# A minibinder against a LysR-type protein

A phenylalanine on a strand of the target, an HTH lysR-type domain-containing protein from Gammaproteobacteria, lay where two helices of a 66-residue minibinder met its surface. All structures and outcomes described here were computed, and none was measured in an assay.

Target sequence: MRKSLLRMTLRQLQVFRAVCENRSYSRAAEDMSLTQPAVSLQIRQLEEQVGLPLFEYVGRKLYLTEAAESLISASDDIFDRLDSLDMNLSSLQGSLKGELRLAAASSIQYVLPHLLAAFRQRFPEISFRVEVASRSQIIQRLADNRDDLVVMGLVPADRALEFFPFLNNPIVAVAAPDHPLAGQQELPLSMLEAEMVLQREAGSGIRKACDEFLQLKRVHLQQVMQLGSTESLVQGAIAGLGIALVPGHAAAPYIRHGELVCLNITELPLMRSWCAVHARGKRLSPVAEAFLGFLREERALIRQLAEPFEP

Starting binder: MEEILEKIRENGKDGYEYDMSQSDGDDAIQNAFDFFGIDPDEYSEDDLDLIVALIAQAFFEADQAQ

The predicted pose of the binder on its target:
Amino acid sequence: MRKSLLRMTLRQLQVFRAVCENRSYSRAAEDMSLTQPAVSLQIRQLEEQVGLPLFEYVGRKLYLTEAAESLISASDDIFDRLDSLDMNLSSLQGSLKGELRLAAASSIQYVLPHLLAAFRQRFPEISFRVEVASRSQIIQRLADNRDDLVVMGLVPADRALEFFPFLNNPIVAVAAPDHPLAGQQELPLSMLEAEMVLQREAGSGIRKACDEFLQLKRVHLQQVMQLGSTESLVQGAIAGLGIALVPGHAAAPYIRHGELVCLNITELPLMRSWCAVHARGKRLSPVAEAFLGFLREERALIRQLAEPFEP
Amino acid sequence: MEEILEKIRENGKDGYEYDMSQSDGDDAIQNAFDFFGIDPDEYSEDDLDLIVALIAQAFFEADQAQ
Repeated sequence: MRKSLLRMTLRQLQVFRAVCENRSYSRAAEDMSLTQPAVSLQIRQLEEQVGLPLFEYVGRKLYLTEAAESLISASDDIFDRLDSLDMNLSSLQGSLKGELRLAAASSIQYVLPHLLAAFRQRFPEISFRVEVASRSQIIQRLADNRDDLVVMGLVPADRALEFFPFLNNPIVAVAAPDHPLAGQQELPLSMLEAEMVLQREAGSGIRKACDEFLQLKRVHLQQVMQLGSTESLVQGAIAGLGIALVPGHAAAPYIRHGELVCLNITELPLMRSWCAVHARGKRLSPVAEAFLGFLREERALIRQLAEPFEP
Repeated sequence: MEEILEKIRENGKDGYEYDMSQSDGDDAIQNAFDFFGIDPDEYSEDDLDLIVALIAQAFFEADQAQ
């Protein structure tokens, strides 16, 4: 490590981050309650310690150098570690506070906020940052260590990951109440072959789970309509476009209110699980450890909170 | 493939107890692969993801039964 980096200050890094965010020395100065000459001095000192320029003007616009991109990444890691330290210090004082950072698949949105609210009742000084993302984005965020934990239903088979299943994820077939199959009992899964079936796009975790299950059962759908969100699948089924394969949690309110019915197909629901996931060997923050403990220890409460969303 | 999926369904509780007995506590996927006799090199990435999904379901069910 070049020794000049040891002379960097956290203040310099804060000013640097403000300039990066604003792409402007004067706006960074406003954000930091500093004069523009003071901001310029801090950046100049930081450039001397790094040994490379961090910013360049091209015409009248301020651009980041490659050195600045590297320094942003390093400074994010440093401030994340300081946040974890602050959480640990608060924990030693008998108070758990800080931000729990989650990435989550969109299909858990029906239940996850209720779990977070219950967790916050126990630890009222915790705040949340929840990023809702596609499965591929969540996998990338795991690789980049962007979040404390992720919540997903189809965990990659990667030994670099740890997972904890905490909630059922029943996948059901739903249709409008006037659908010809509504109310019929013991329907074979093969019945879907003759129906219009509404599904998510091929890259979604639920579509992948459904396709693999149907292939295993040798059921070949003749007509599939692709809708790009779980909400669109639910509404499409309500509107009579066809039979939707959806998480039961998404359909349950509409079933309860008489707008949908769950078809009685003998091999459904397709039972899956929601998992909390992190990298193997990751040093979890005190807030993340507490949330995992909550998921593990509060099974009856989690079941109760999920009950209104059971199909 | 069907043989592995059946093994997971039939022996999921035993696999969960095996995982819980390991002193490391951080190797859930490897512990499951070891217990169920799963060689990851014999399966596609998609098939392995399905296998892990069913292991997670079996572990959830075993945990709830306690």

That phenylalanine, F163, touched A28 and I29 in the binder's second helix and A56 in its third. Elsewhere on the third helix, D49 formed salt bridges with target R135 and K208, Q57 hydrogen-bonded to target N168 and S273, and F60 lay along target residues P165 to N168.

## 1. A28N/L50Y

Binder A28 had touched target F163 and bonded through its backbone to E162, while binder L50 rested on target E212. With both replaced, the target was predicted to be held far more tightly, and this variant became the running best.

N28 hydrogen-bonded to the backbone of target F163. Y50 spread across target E212, F213, L216 and R272, hydrogen-bonding to the arginine. Either the amide's backbone recognition or the ring's broader packing could explain the gain.

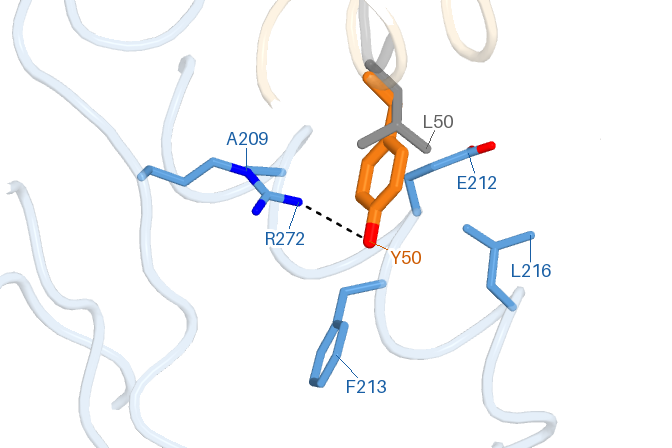
L50Y, with the old side chain gray, the new one orange, and target A209, E212, F213, L216 and R272 blue. Each close-up shows one of several predicted models, with close polar atoms joined by dashes; the discussion ignores those that don't recur across predictions.

## 2. D27S

D27, in the binder loop before the second helix, had formed a salt bridge with target R280. The serine variant was predicted to associate more readily and was carried forward.

S27 stayed against R280 and hydrogen-bonded to the backbone of target R159, while the backbone of binder G25 bonded to R280. A small, neutral side chain probably seated the loop better near the acidic target E162.

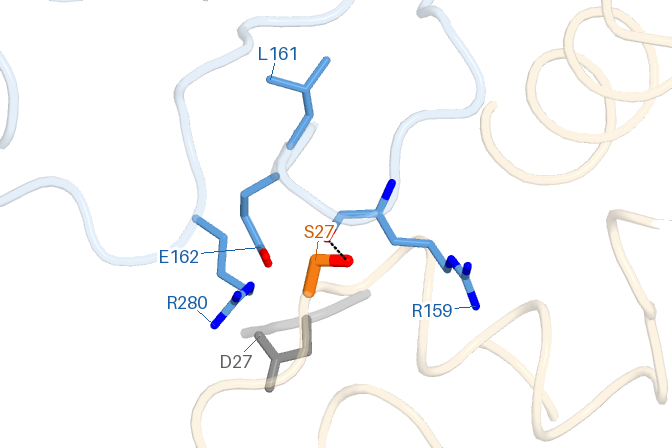
D27S beside target R159, L161, E162 and R280.

## 3. A56K

Binder A56 had set its methyl group against target F163. Following the replacement, modelled binding was far weaker than that of the running best.

The binder adopted a different pose, with K56 only grazing target P165. A long, charged side chain apparently did not fit where the helix approached the target so closely.

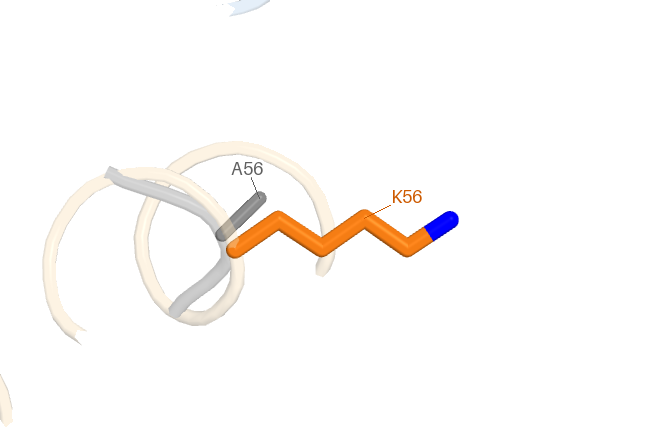
A56K, with the old binder laid onto the new pose.

## 4. D26Y/Y50Q

Binder loop residue D26 had only brushed target E162 and R280, whereas Y50 covered the patch around target F213. The prediction, in short, was much worse binding, and neither replacement was kept.

Q50 still bonded to target R272 but no longer reached F213 or L216. Y26 settled on target L292 and R296, and binder S27 moved from target R159 to F163. Lost aromatic packing, a displaced loop or both may have been responsible.

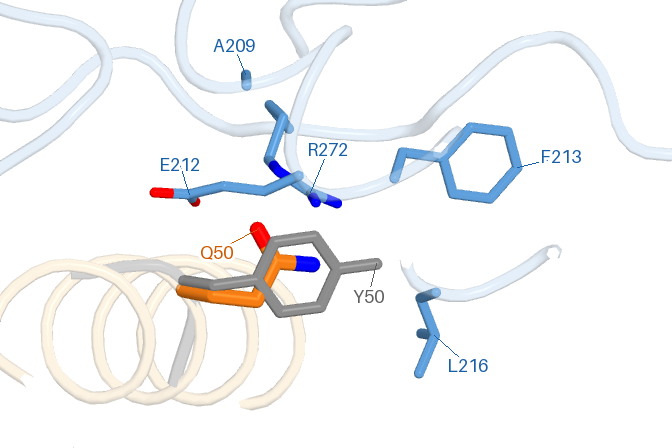
Y50Q beside target A209, E212, F213, L216 and R272.

## 5. D26K

This replacement reversed the charge of binder D26, at the fringe of target E162 and R280. Predicted binding grew neither appreciably stronger nor weaker, so aspartate stayed.

K26 made the same glancing contacts, suggesting that charge mattered little here.

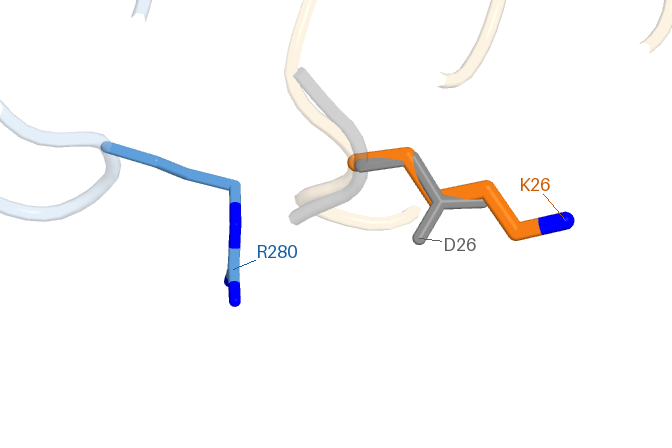
D26K beside target R280.

## 6. M1V/L5Y/I29M

The binder's terminal M1 had leaned on target L216, which L5 in the first helix only skimmed. Binder I29 had nestled among target D158, R159, L161 and F163. With all three replaced, the target was expected to be held far more weakly, and the variant was dropped.

In an altered pose, V1 met target R159, Y5 grazed target L154 and V155, and M29 had no lasting contact. Losing the isoleucine's packing was a plausible cause, though not separable from the other changes.

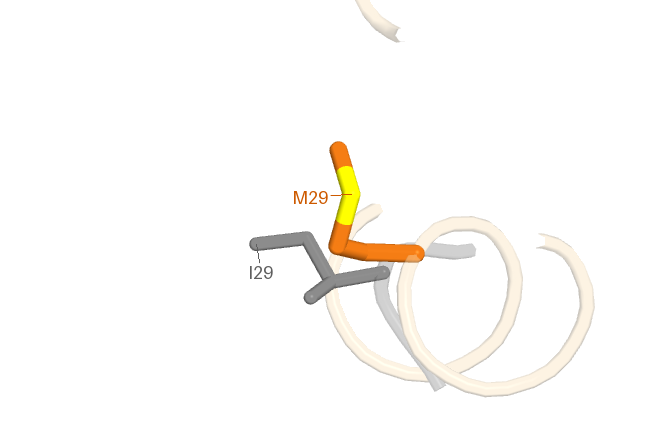
I29M, with the old binder laid onto the new pose.

## 7. N28T

Binder N28 had lain against target E162 and F163, its amide bonding to the F163 backbone. The threonine variant was predicted to associate less readily than the running best and was set aside.

T28 hydrogen-bonded to target E162 but not to the F163 backbone, which its shorter, branched side chain probably could not reach.

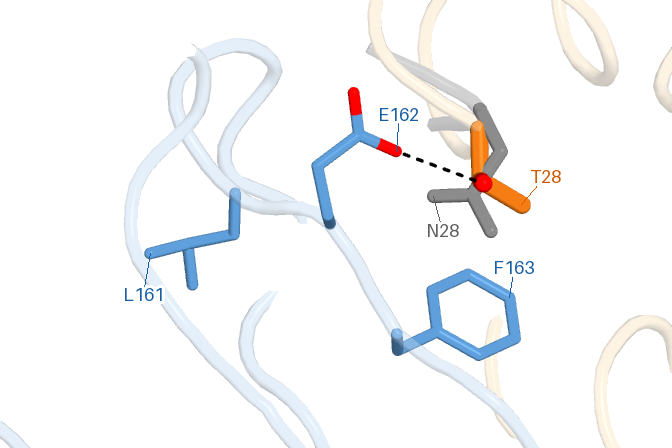
N28T beside target L161, E162 and F163.

## 8. D47S/A53S/D63L

Along the binder's third helix, D47 had sat near the like-charged target E212, A53 had scarcely reached target L154 and R272, and D63 had formed a salt bridge with target R299. Following these replacements, computed binding was stronger, and all three entered the running best.

S47 hydrogen-bonded to E212 and S53 to R272, while L63 rested on target F164. Relieved repulsion, added hydrogen bonding and nonpolar packing may each have helped offset the loss of the salt bridge and of binder Q64's bond to target R303.

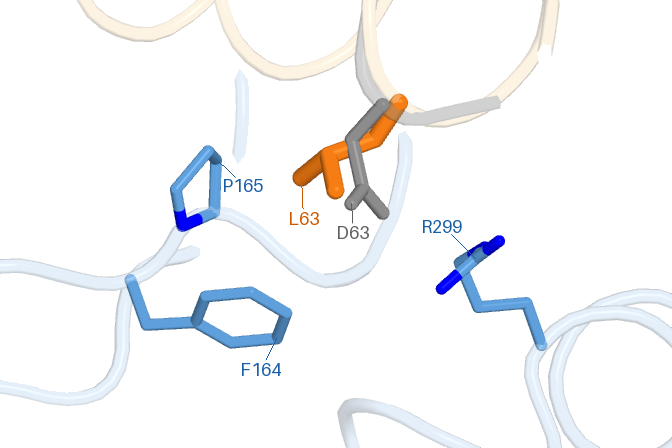
D63L beside target F164, P165 and R299.

## 9. Q57E

Binder Q57 had hydrogen-bonded to target N168 and S273 and lain against M271 and R272. In brief, little change in binding was predicted, and glutamine was retained.

E57 lost the bonds to N168 and the S273 backbone, but kept the packing and a bond to the S273 side chain, which apparently sufficed.

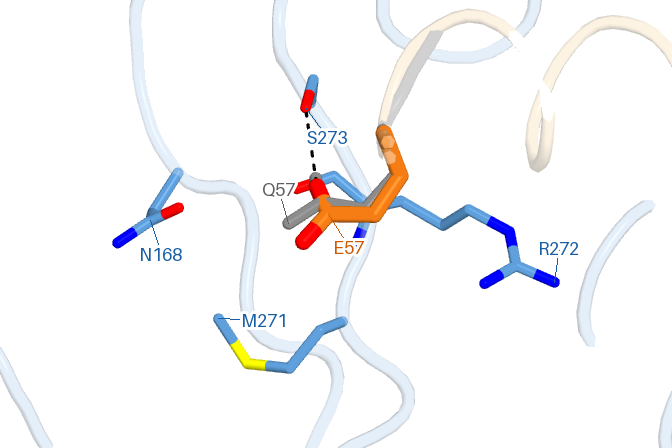
Q57E beside target N168, M271, R272 and S273.

## 10. D26I

Binder D26 still made only marginal contact with target E162 and R280. The predicted effect of isoleucine was much weaker binding, and it was not adopted.

I26 pressed against target E162, F163, F164 and H278, while binder S27 left target R159 and R280 for F163. The loop had shifted similarly in the variant carrying Y26, suggesting that hydrophobic residues here found contacts at their neighbours' expense.

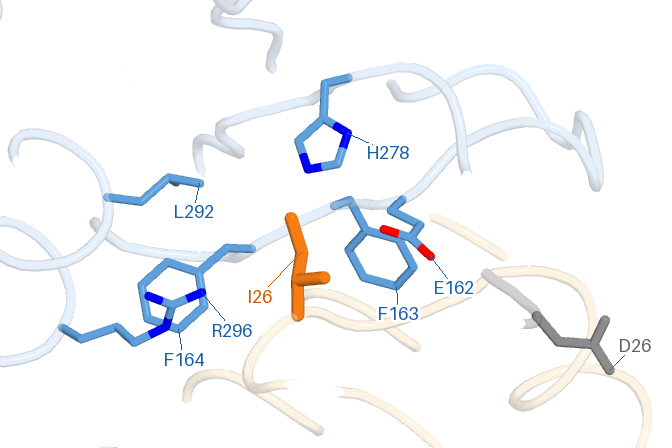
D26I near target E162, F163, F164 and H278, with the old binder laid onto the new pose.

## 11. A56M

Binder A56, which abutted target F163, was exchanged for methionine. The target was predicted to be held far more weakly, so alanine remained.

M56 touched F163 and reached target C275, contacts that did not themselves explain the decline. Taken with the lysine result, this suggested limited room regardless of charge.

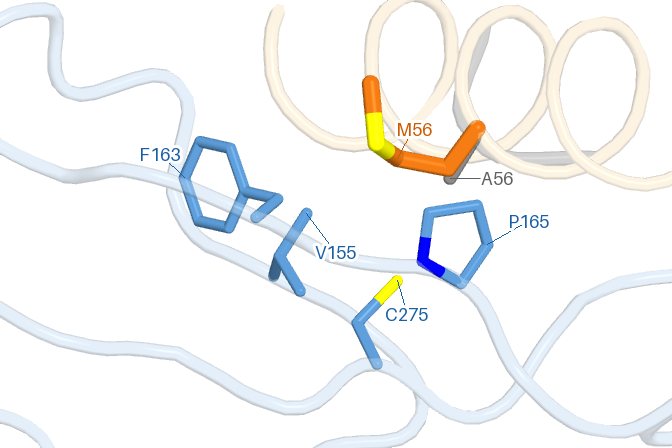
A56M beside target V155, F163, P165 and C275.

## 12. N28S

Binder N28 had engaged both target E162 and the F163 backbone. The serine variant was modelled as associating far less readily than the running best and was discarded.

S28 hardly reached the target strand, and binder S27 and I29 lost contacts too. As with threonine, a short hydroxyl side chain seemed unable to stand in for the amide.

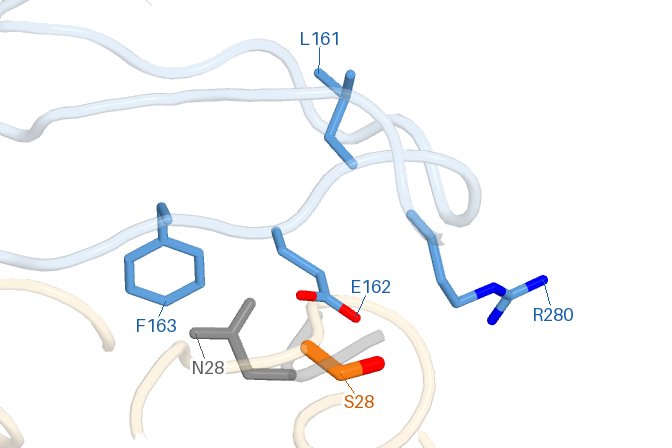
N28S beside target L161, E162, F163 and R280.

## 13. F33K

F33, in the binder's second helix, had lain against target R159. Following its replacement, predicted binding was weaker, and the running best stood.

K33 found no steady partner, and binder S27 lost its hold on target R159 and R280, although binder Y16 gained contacts at target F163 and P165. An aromatic ring probably suited the arginine better than another positive charge did.

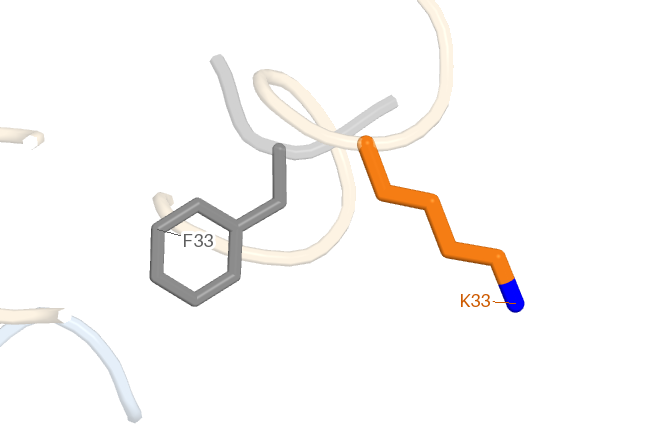
F33K, with the old binder laid onto the new pose.

## 14. I29R

Binder I29 had fitted between target D158, R159, L161 and F163. Put briefly, arginine was expected to bind worse, and it was not kept.

R29 bonded to the backbone of target A157 but brought its charge close to R159, which lost contact with binder Q30 and F33. Repulsion and poorer nonpolar packing likely outweighed the new bond.

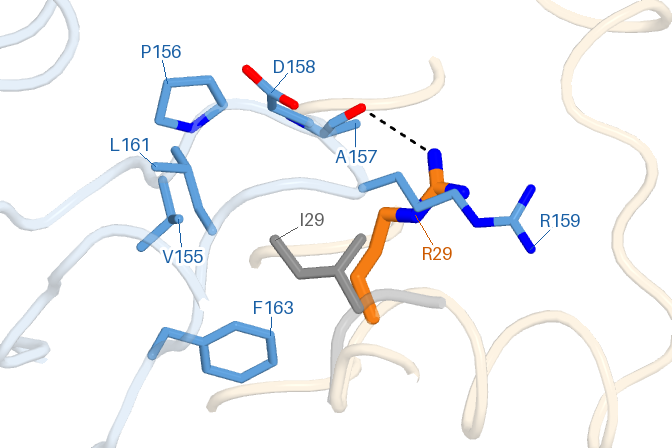
I29R beside target A157, D158, R159, L161 and F163.

## 15. S27F/Y50E/S53D

Binder S27 had bonded to the backbone of target R159, and binder Y50 and S53 to target R272, with the tyrosine also covering the neighbouring target helix. The computed effect was much weaker binding, and none of the replacements was retained.

E50 and D53 both formed salt bridges with R272, but E50 lay near the like-charged target E212 and gave up A209, F213 and L216. F27 moved onto target F163 to P165, and binder N28 lost its hydrogen bonds to that strand. The ion pairs apparently could not repay these combined costs.

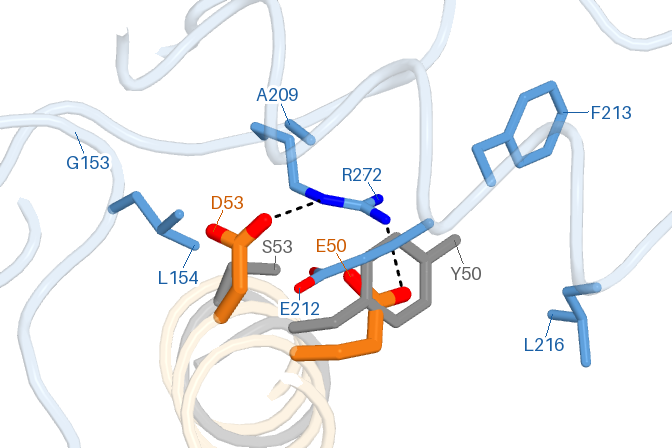
Y50E and S53D beside target L154, E212, F213, L216 and R272.

## 16. F60W

Binder F60 had stretched along target P165 to N168. With tryptophan there, the target was predicted to be held about equally tightly, and phenylalanine stayed.

W60 kept that packing, reached target S273 and R299 and hydrogen-bonded to N168, while binder Q57 lost a bond to S273. The gains and the loss may have cancelled.

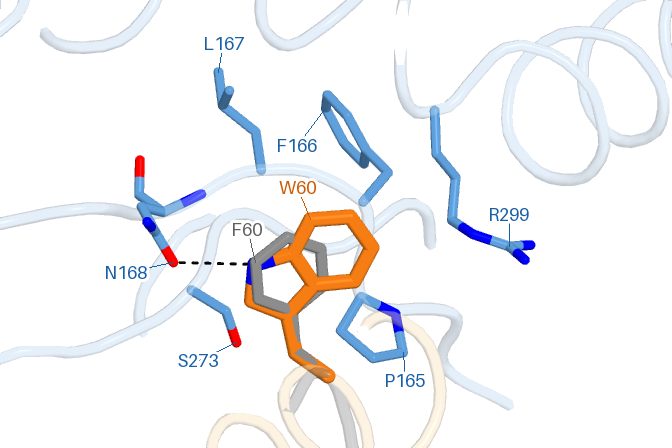
F60W beside target P165, F166, L167, N168, S273 and R299.

## What the target wanted

The overall best was variant 8, carrying D27S/A28N/D47S/L50Y/A53S/D63L. It was predicted to bind far better than the starting design, with a confidently modelled interface.

Final binder: MEEILEKIRENGKDGYEYDMSQSDGDSNIQNAFDFFGIDPDEYSEDSLDYIVSLIAQAFFEALQAQ

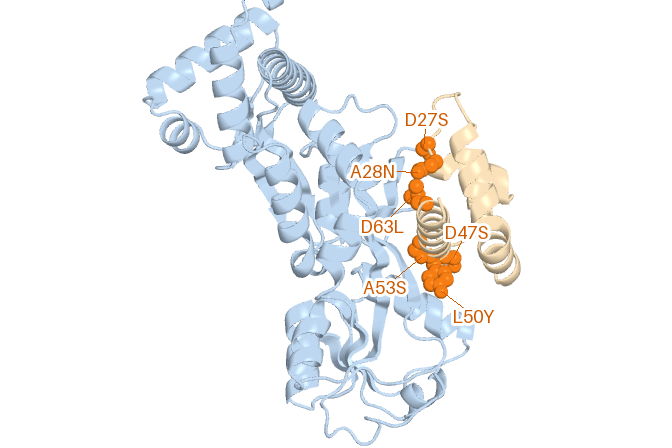
The final complex, with the target pale blue, the binder pale orange and side chains that differ from the start as orange spheres.

Around target R159 to F163, the predictions favored a small polar residue at binder position 27, asparagine at 28 to bond to the strand backbone, isoleucine at 29, an aromatic ring at 33 and a compact alanine at 56. Elsewhere on the binder's third helix, they favored tyrosine at 50, serines at 47 and 53 and leucine at 63, although these were only tested in combinations. Position 60 accepted either aromatic residue tried, and 57 either glutamine or glutamate. Binder D46 and D49 paired with target K208 and R135, respectively, but were never varied.

The predictions disfavored long side chains at binder position 56, hydrophobic ones at 26, shorter ones at 28 and positive charges facing target R159. New contacts generally brought no predicted benefit when they came with a loop displaced from the R159 backbone.